Nanobody design against hydrogenase maturation factor HypA

The target is HypA from Planctomycetota, a member of a protein family that helps deliver nickel to [NiFe] hydrogenases. The site considered here takes in part of a helix, several β-strands and the adjoining loops.

Target sequence, which may represent a single domain: MHEVALVESLLQSVQEHIHDSGVTGQVRRVEVVIGRLSGVVPEAFRFAFEVLSPDVLGPGCELVIREIPAVCRCRQCGAVSELSEMILYCPRCQSDDVLIEGGRDLLLQSIELDEEAESGDPRPGEPD

Starting nanobody (VHH), 124 residues: QVQLVESGGGLVQAGGSLRLSCAASERNKIFFAMGWFRQAPGKEREFVAAIRISGGSTDYADSVKGRFTISRDNNKNTISLQMNSLKPEDTAVYYCAAGFGFSGGYYESEYGHWGQGTQVTVSS

Folding the sequences together gives this model.
Amino acid sequence: MHEVALVESLLQSVQEHIHDSGVTGQVRRVEVVIGRLSGVVPEAFRFAFEVLSPDVLGPGCELVIREIPAVCRCRQCGAVSELSEMILYCPRCQSDDVLIEGGRDLLLQSIELDEEAESGDPRPGEPD
Amino acid sequence: QVQLVESGGGLVQAGGSLRLSCAASERNKIFFAMGWFRQAPGKEREFVAAIRISGGSTDYADSVKGRFTISRDNNKNTISLQMNSLKPEDTAVYYCAAGFGFSGGYYESEYGHWGQGTQVTVSS
């Protein structure tokens, strides 16, 4: 299933970023943005996250989803319109000479961690 | 409340160099990428450069390739933009941005956090 594979990739990316950042703690929240033309179904994505994340990130990690529209830029009339569904023509003048921008992506915005016992761990010999 | 703080802007002659820095204040929040946008008077804000935290891959606008270098200091949650061979056309307010995910990330709407901006002026 498409959303399961996306969540697996997301969780791996979260682990890599935490490792590379040197920040420690329990992951509390992951924020994503889902473009309405991305092909990602938010409900399926959330379900896959709820199933997969406890084994990877621990229990209780919240997923925050923000959906954004695509933007239609018409080359005929110059109008800029927001799209909430798949159409390939200008909603104002019905020209098919349009550019669809944004709203086609899954964006990983942030990871938020708990400040628990790890904040008390001294790191030996860190420069600077 | 994340704060992104830019520094290093100023006045420089054409052909000169400047180094901009951006520091993120919140330590318990990790962004997946950080980057720079710029806005000249009367123009739309445009993408300049981005760096992904994992893997360190970079992207640049065509207008700055070969002249600008984005880099990251892993230990200080800071990015920098080295700007060489500056032209009067580079004059703008430069903004730091953070947060985009797996896409190319060239659109402003893909970034959830923004700095206040720092002025760069290139005189002929």

All structures and outcomes described here are computed predictions, and none has been checked by experiment. Residues are numbered sequentially along each chain, without an antibody numbering scheme. Each variant is made from, and compared with, the working design, meaning the best design up to that point. At first this is the starting nanobody, which has no reliable modelled position on the target.

1. F102D, in CDR3, gives a predicted gain. The nanobody now takes up a defined position, with its D102 lying against target L107. The mutation replaces a large aromatic side chain with a short, charged one, which may suit a partly exposed spot better. With no dependable starting pose to compare against, the cause remains uncertain. This variant becomes the working design.

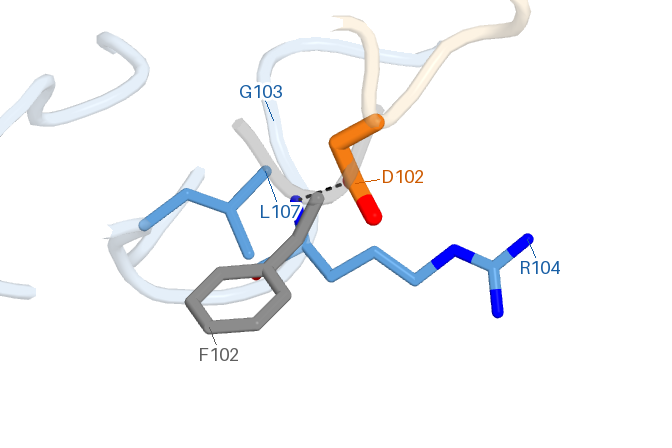
Close-up of F102D near target G103, R104 and L107, with the old binder laid onto the new pose, the old side chain in gray, the new one in orange and target residues in blue. Only one of the repeated predictions is pictured each time, with dashes for its possible hydrogen bonds; the text goes by what most predictions agree on, which may be fewer bonds.

2. With F32I/I53W, the modelled interaction gets stronger. In CDR1, F32 touches target H17 and the strand from L108 to I111. The smaller I32 keeps H17, L108 and Q109 and adds a main-chain hydrogen bond with the backbone of target Q109. In CDR2, I53 has no lasting contact, whereas W53 reaches H17 and S21 on the target helix. Plausibly, less bulk at binder position 32 lets the backbones meet while the broad indole covers the helix, but the contributions cannot be separated. Both mutations are carried forward.

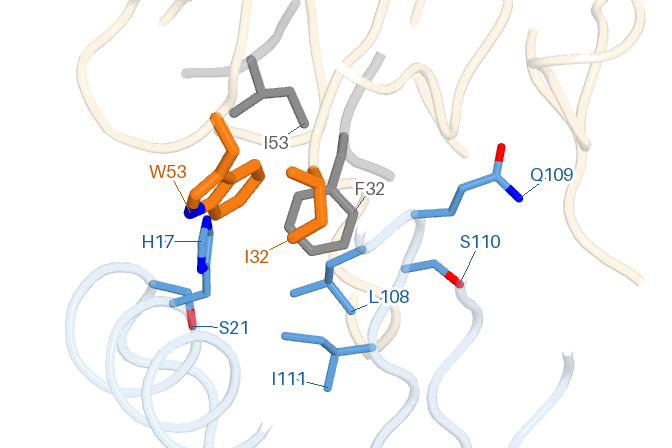
F32I/I53W with target H17, S21 and L108 to I111.

3. I30M/G99D produces a large predicted loss. In the working design, I30 of CDR1 rests against target I18 and S21 and pairs its backbone with that of target I111, while G99 of CDR3 only grazes target Q109. The variant can no longer be placed reliably. Flexible methionine may fill the space beside the helix less well than branched isoleucine, or aspartate may add bulk and charge where the loop needs glycine. Neither mutation is kept.

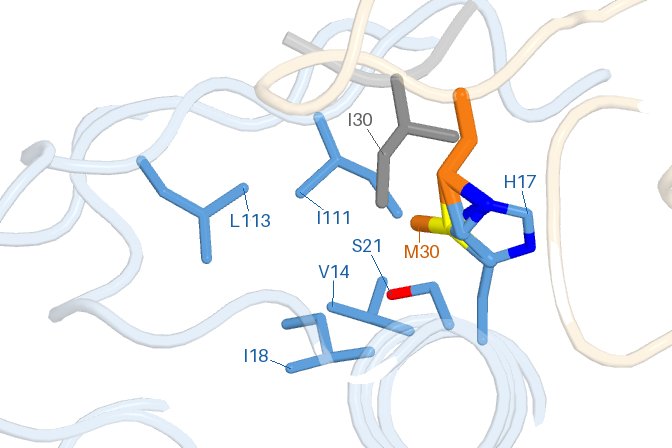
I30M with target V14, H17, I18, S21, I111 and L113.

4. The I32L/G112W variant is predicted to bind more weakly. Binder L32 reproduces the contacts of I32 with target H17, L108 and Q109, including the backbone hydrogen bond. In CDR3, G112 only brushes target R66 and Q109, while W112 lies against R66 and I68. These contacts do not explain the loss, and they show that added packing need not mean a better design. The working design is unchanged.

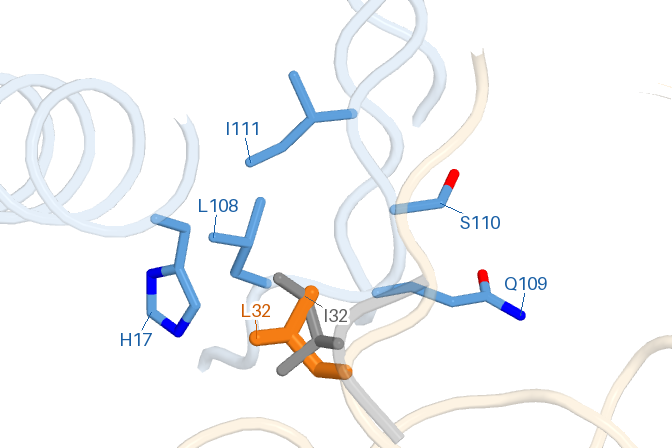
I32L beside target H17 and L108 to I111.

5. I32Y/F100L is predicted to be deleterious. Beforehand, binder I32 sits between H17 on the target helix and L108 and Q109 on the strand, and F100 of CDR3 lightly touches the same strand residues. Afterwards there is no dependable pose. Tyrosine returns an aromatic ring to binder position 32 and may obstruct the backbone pairing, which is also absent with phenylalanine there. F100L could contribute as well, and both mutations are dropped.

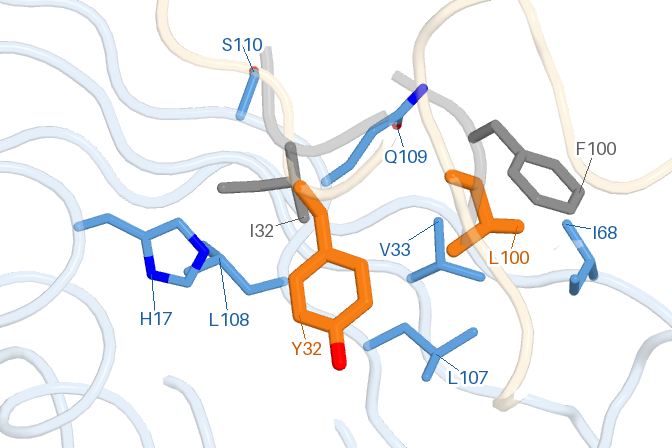
I32Y/F100L with target H17, V33, I68 and L107 to S110.

6. I30A/G101R weakens the modelled interaction. Alanine removes most of the side chain with which binder I30 meets target I18 and S21. Arginine puts a long, charged group at CDR3 position 101, where glycine makes no persistent contact. The nanobody loses its defined position, so there are no new contacts to interpret. Reduced hydrophobic packing at position 30 is a reasonable explanation, although an effect of the arginine cannot be excluded. The working design keeps I30 and G101.

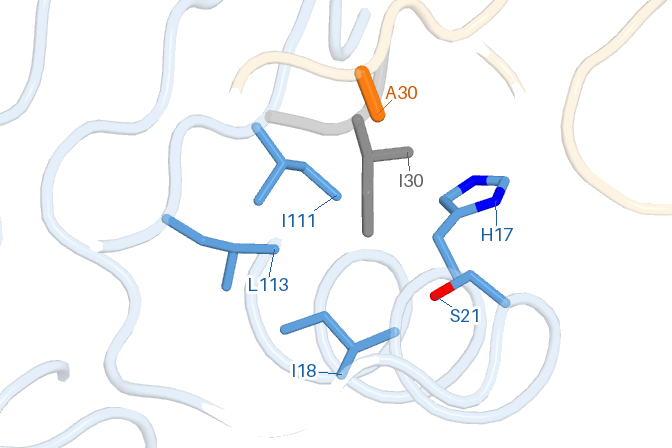
I30A with target H17, I18, S21, I111 and L113.

7. N28K/K29V, in CDR1, yields a nanobody predicted to bind more tightly. Binder N28 meets the target through hydrogen bonds to the backbone of L113. K28 preserves the main-chain pairing, lies against target V23 and L113, and hydrogen-bonds to the backbone of target T24. Lysine seems suited to this spot because it offers both a long nonpolar stem and a hydrogen-bonding tip. Next door, V29 still touches target E112 but gives up the salt bridge that K29 makes with it, along with a contact to target S110. That salt bridge is evidently dispensable in this combination, and both mutations enter the working design.

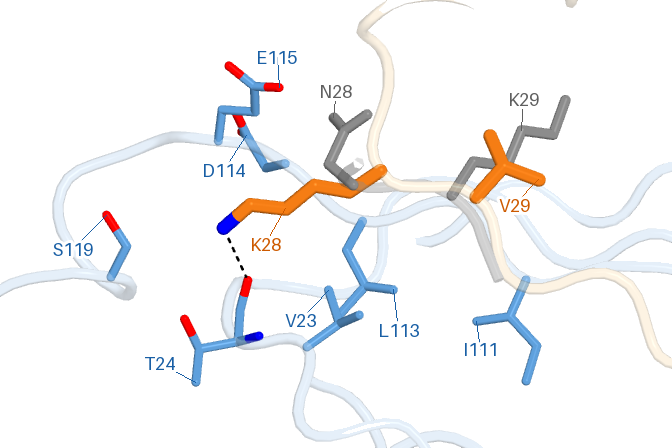
N28K/K29V with target residues including V23, T24, I111, L113 and E115.

8. G101A is predicted to be neutral. Neither glycine nor alanine at this CDR3 position makes a sustained contact with the target. The loop appears to have room for a methyl group, which finds nothing on the target to engage. The working design retains G101.

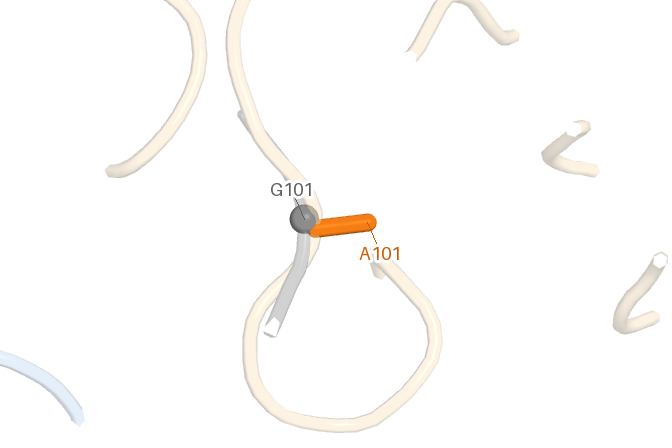
G101A, with no target residue near enough to be drawn.

9. With I30K/I32N, the modelled interaction gets much weaker. In the working design, I30 is now surrounded by target H17, I18, S21, I111 and L113, and binder I32 contacts target H17, L108 and Q109. Both isoleucines also pair their backbones with the target strand. The variant has no reliable pose. A likely reason is that charged lysine and polar asparagine are costly to withdraw from water into this largely nonpolar space between helix and strand. The share of each is unknown, and neither is kept.

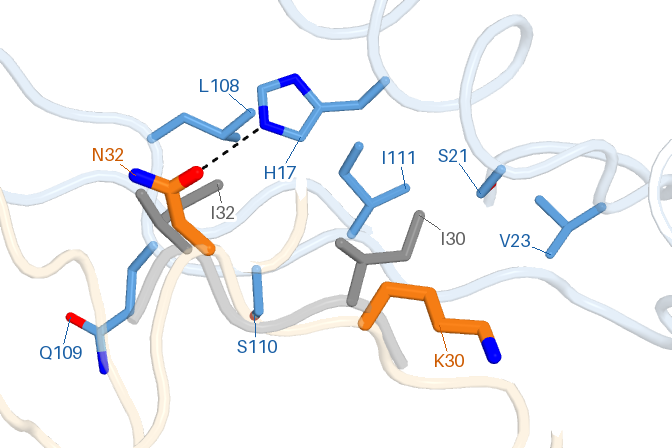
I30K/I32N with target H17, S21, V23 and L108 to I111.

10. V29A/S103N results in a predicted loss. Binder V29 rests on target E112, whereas A29 only skims I111 and E112. Position 103, in CDR3, has no regular contact as either serine or asparagine. Packing also disappears elsewhere, between binder K28 and target L113 and between binder F100 and target V33 and L107. The smaller side chain at position 29 may loosen the seating of CDR1, though S103N could act indirectly through the shape of CDR3. The variant is set aside.

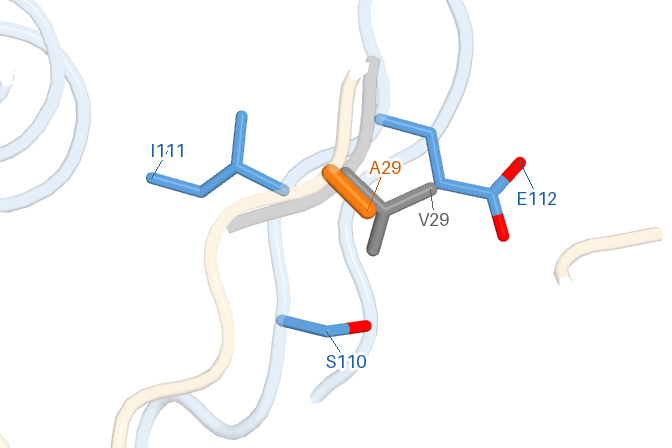
V29A beside target S110, I111 and E112.

11. V29N/F31N, in CDR1, is predicted to be deleterious. Binder N29 still lies against target E112, but the packing of binder F31 on target S110 gives way to a glancing contact of N31 with Q109 and S110. Elsewhere, binder F100 gains packing against target Q109, and the backbone of binder E110 gains a hydrogen bond to target R66, without making up the difference. Two small polar side chains may cover the strand less effectively than the hydrophobic pair they replace. The working design stays as it is.

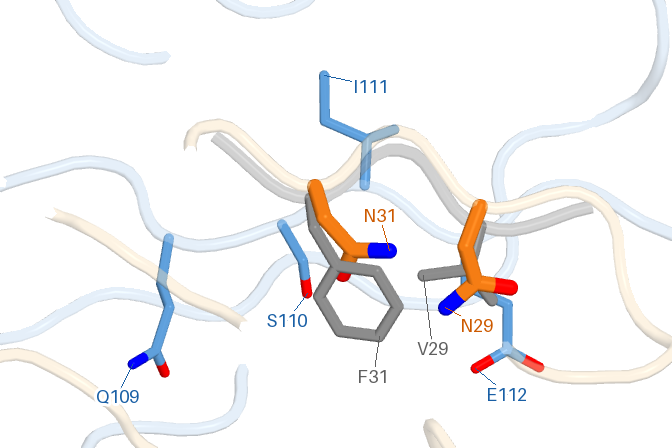
V29N/F31N along target Q109 to E112.

12. The V29E/G99D variant is predicted to bind far more weakly. It has no dependable pose, whereas the working design holds V29 against target E112 and G99 just within reach of target Q109. A glutamate at binder position 29 would face the like charge of E112, so repulsion is plausible. However, G99D also appears in the large predicted loss of variant 3 and could account for much of this one. Neither mutation is carried forward.

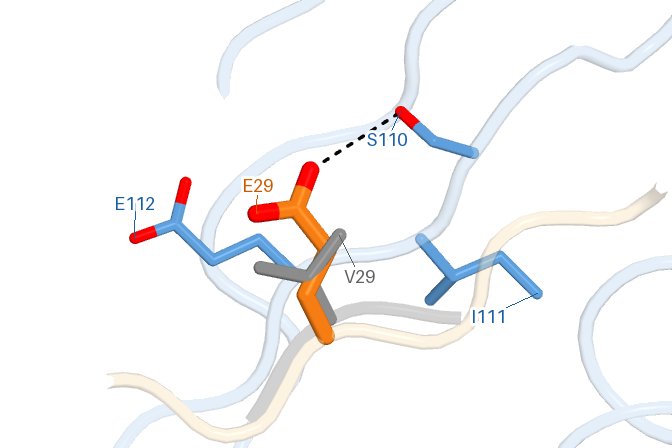
V29E beside target S110, I111 and E112.

13. G99I/D102G, in CDR3, makes the modelled interaction weaker. Despite its size, binder I99 has only the same marginal contact with target Q109 as glycine. Binder D102 leans on target L107 and sits near the like-charged target D105, while a glycine in its place has no stable contact. Any relief of charge repulsion seems to be outweighed by the lost packing, a more flexible loop or a poor fit of isoleucine at position 99. The working design keeps G99 and D102.

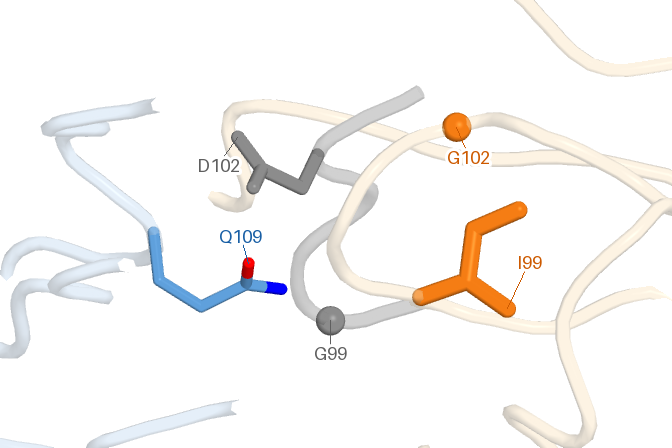
G99I/D102G with target Q109, the old binder laid onto the new pose.

14. V29F/F31L, in CDR1, brings a large predicted gain. Binder F29 lies against target E112, as valine does, and L31 only grazes target Q109 and S110, where F31 has firmer contact with S110. Other changes appear in CDR3. The backbones of binder G99 and F100 gain hydrogen bonds to target R66 and Q109, respectively, while F100 leaves target V33 and L107. Binder D102 shifts from target L107 to target G102. Moving the aromatic bulk from position 31 to 29 may let CDR3 settle into a better hydrogen-bonding arrangement, although this variant alone cannot divide the credit. Both mutations join the working design.

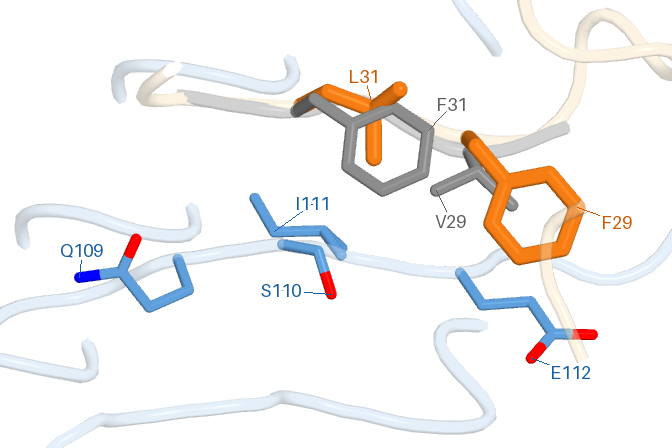
V29F/F31L along target Q109 to E112.

15. F29I gives a predicted loss. Binder I29 keeps the contact with target E112 and adds one with S110. In CDR3, the backbone hydrogen bond from binder G99 to target R66 disappears and one from binder S109 appears. Binder D102 loses both its packing against target G102 and its hydrogen bond to the backbone of target G103. As a single mutation, this shows that the predictions prefer phenylalanine to isoleucine here, perhaps because the flat ring supports an orientation that also seats CDR3. F29 is retained.

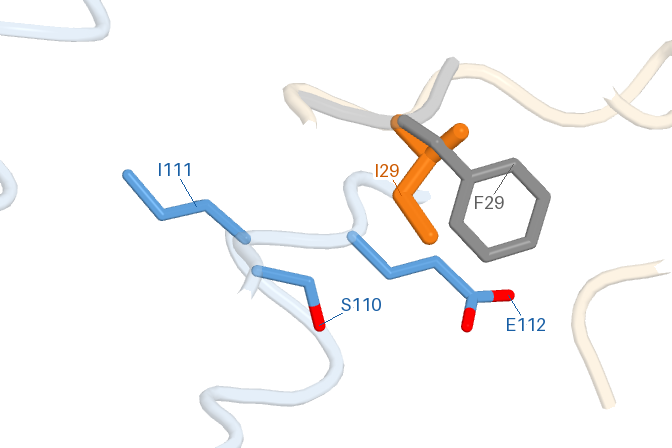
F29I beside target S110, I111 and E112.

The best design overall is variant 14, which carries N28K/K29F/F31L/F32I/I53W/F102D relative to the starting nanobody. It shows a large predicted gain over the start, and its interface is modelled with confidence.

Final sequence: QVQLVESGGGLVQAGGSLRLSCAASERKFILIAMGWFRQAPGKEREFVAAIRWSGGSTDYADSVKGRFTISRDNNKNTISLQMNSLKPEDTAVYYCAAGFGDSGGYYESEYGHWGQGTQVTVSS

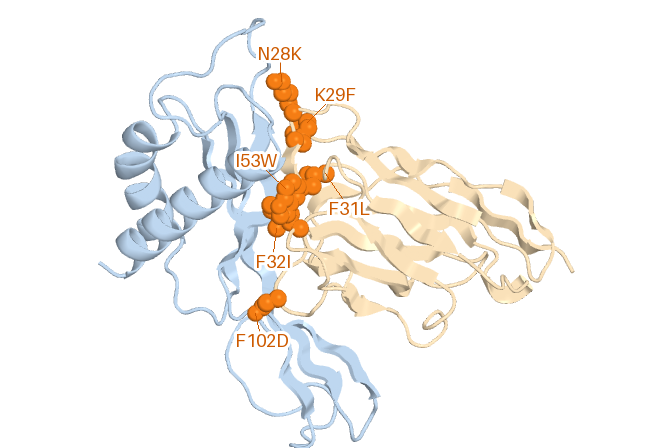
The whole final complex, with the target in pale blue, the binder in pale orange and side chains that differ from the start as orange spheres.

Against this target, the predictions favor a CDR1 that runs alongside the target strand, with the backbones of binder K28, I30 and I32 paired to target L113, I111 and Q109, respectively. Isoleucine is the favored side chain at binder positions 30 and 32, where it fills the space between strand and helix. Around this core, the favored binder has a lysine at 28 reaching target V23 and T24, an aromatic ring at 29 over target E112 combined with leucine at 31, and a tryptophan at 53 against target H17 and S21. Of these, only the preference at 29 rests on an isolated mutation.

In CDR3, the predictions favor a more polar interface. Binder D102 hydrogen-bonds to the backbone of target G103, R104 and D105, despite the nearby negative charge of D105. The backbones of binder G99 and E110 bond to target R66, and that of binder F100 to target Q109. Binder Y107 touches target V71 and bonds to R73 and E101, and binder H113 bonds to target E31, though neither position is varied here.

The changes to avoid on the binder, mostly inferred from paired mutations, are shortening or charging position 30, placing aromatic or polar residues at 32, placing small or acidic residues at 29, replacing G99, especially with aspartate, and removing the side chain of D102. Overall, the predictions favor side chains that fit closely while leaving the backbones free to hydrogen-bond.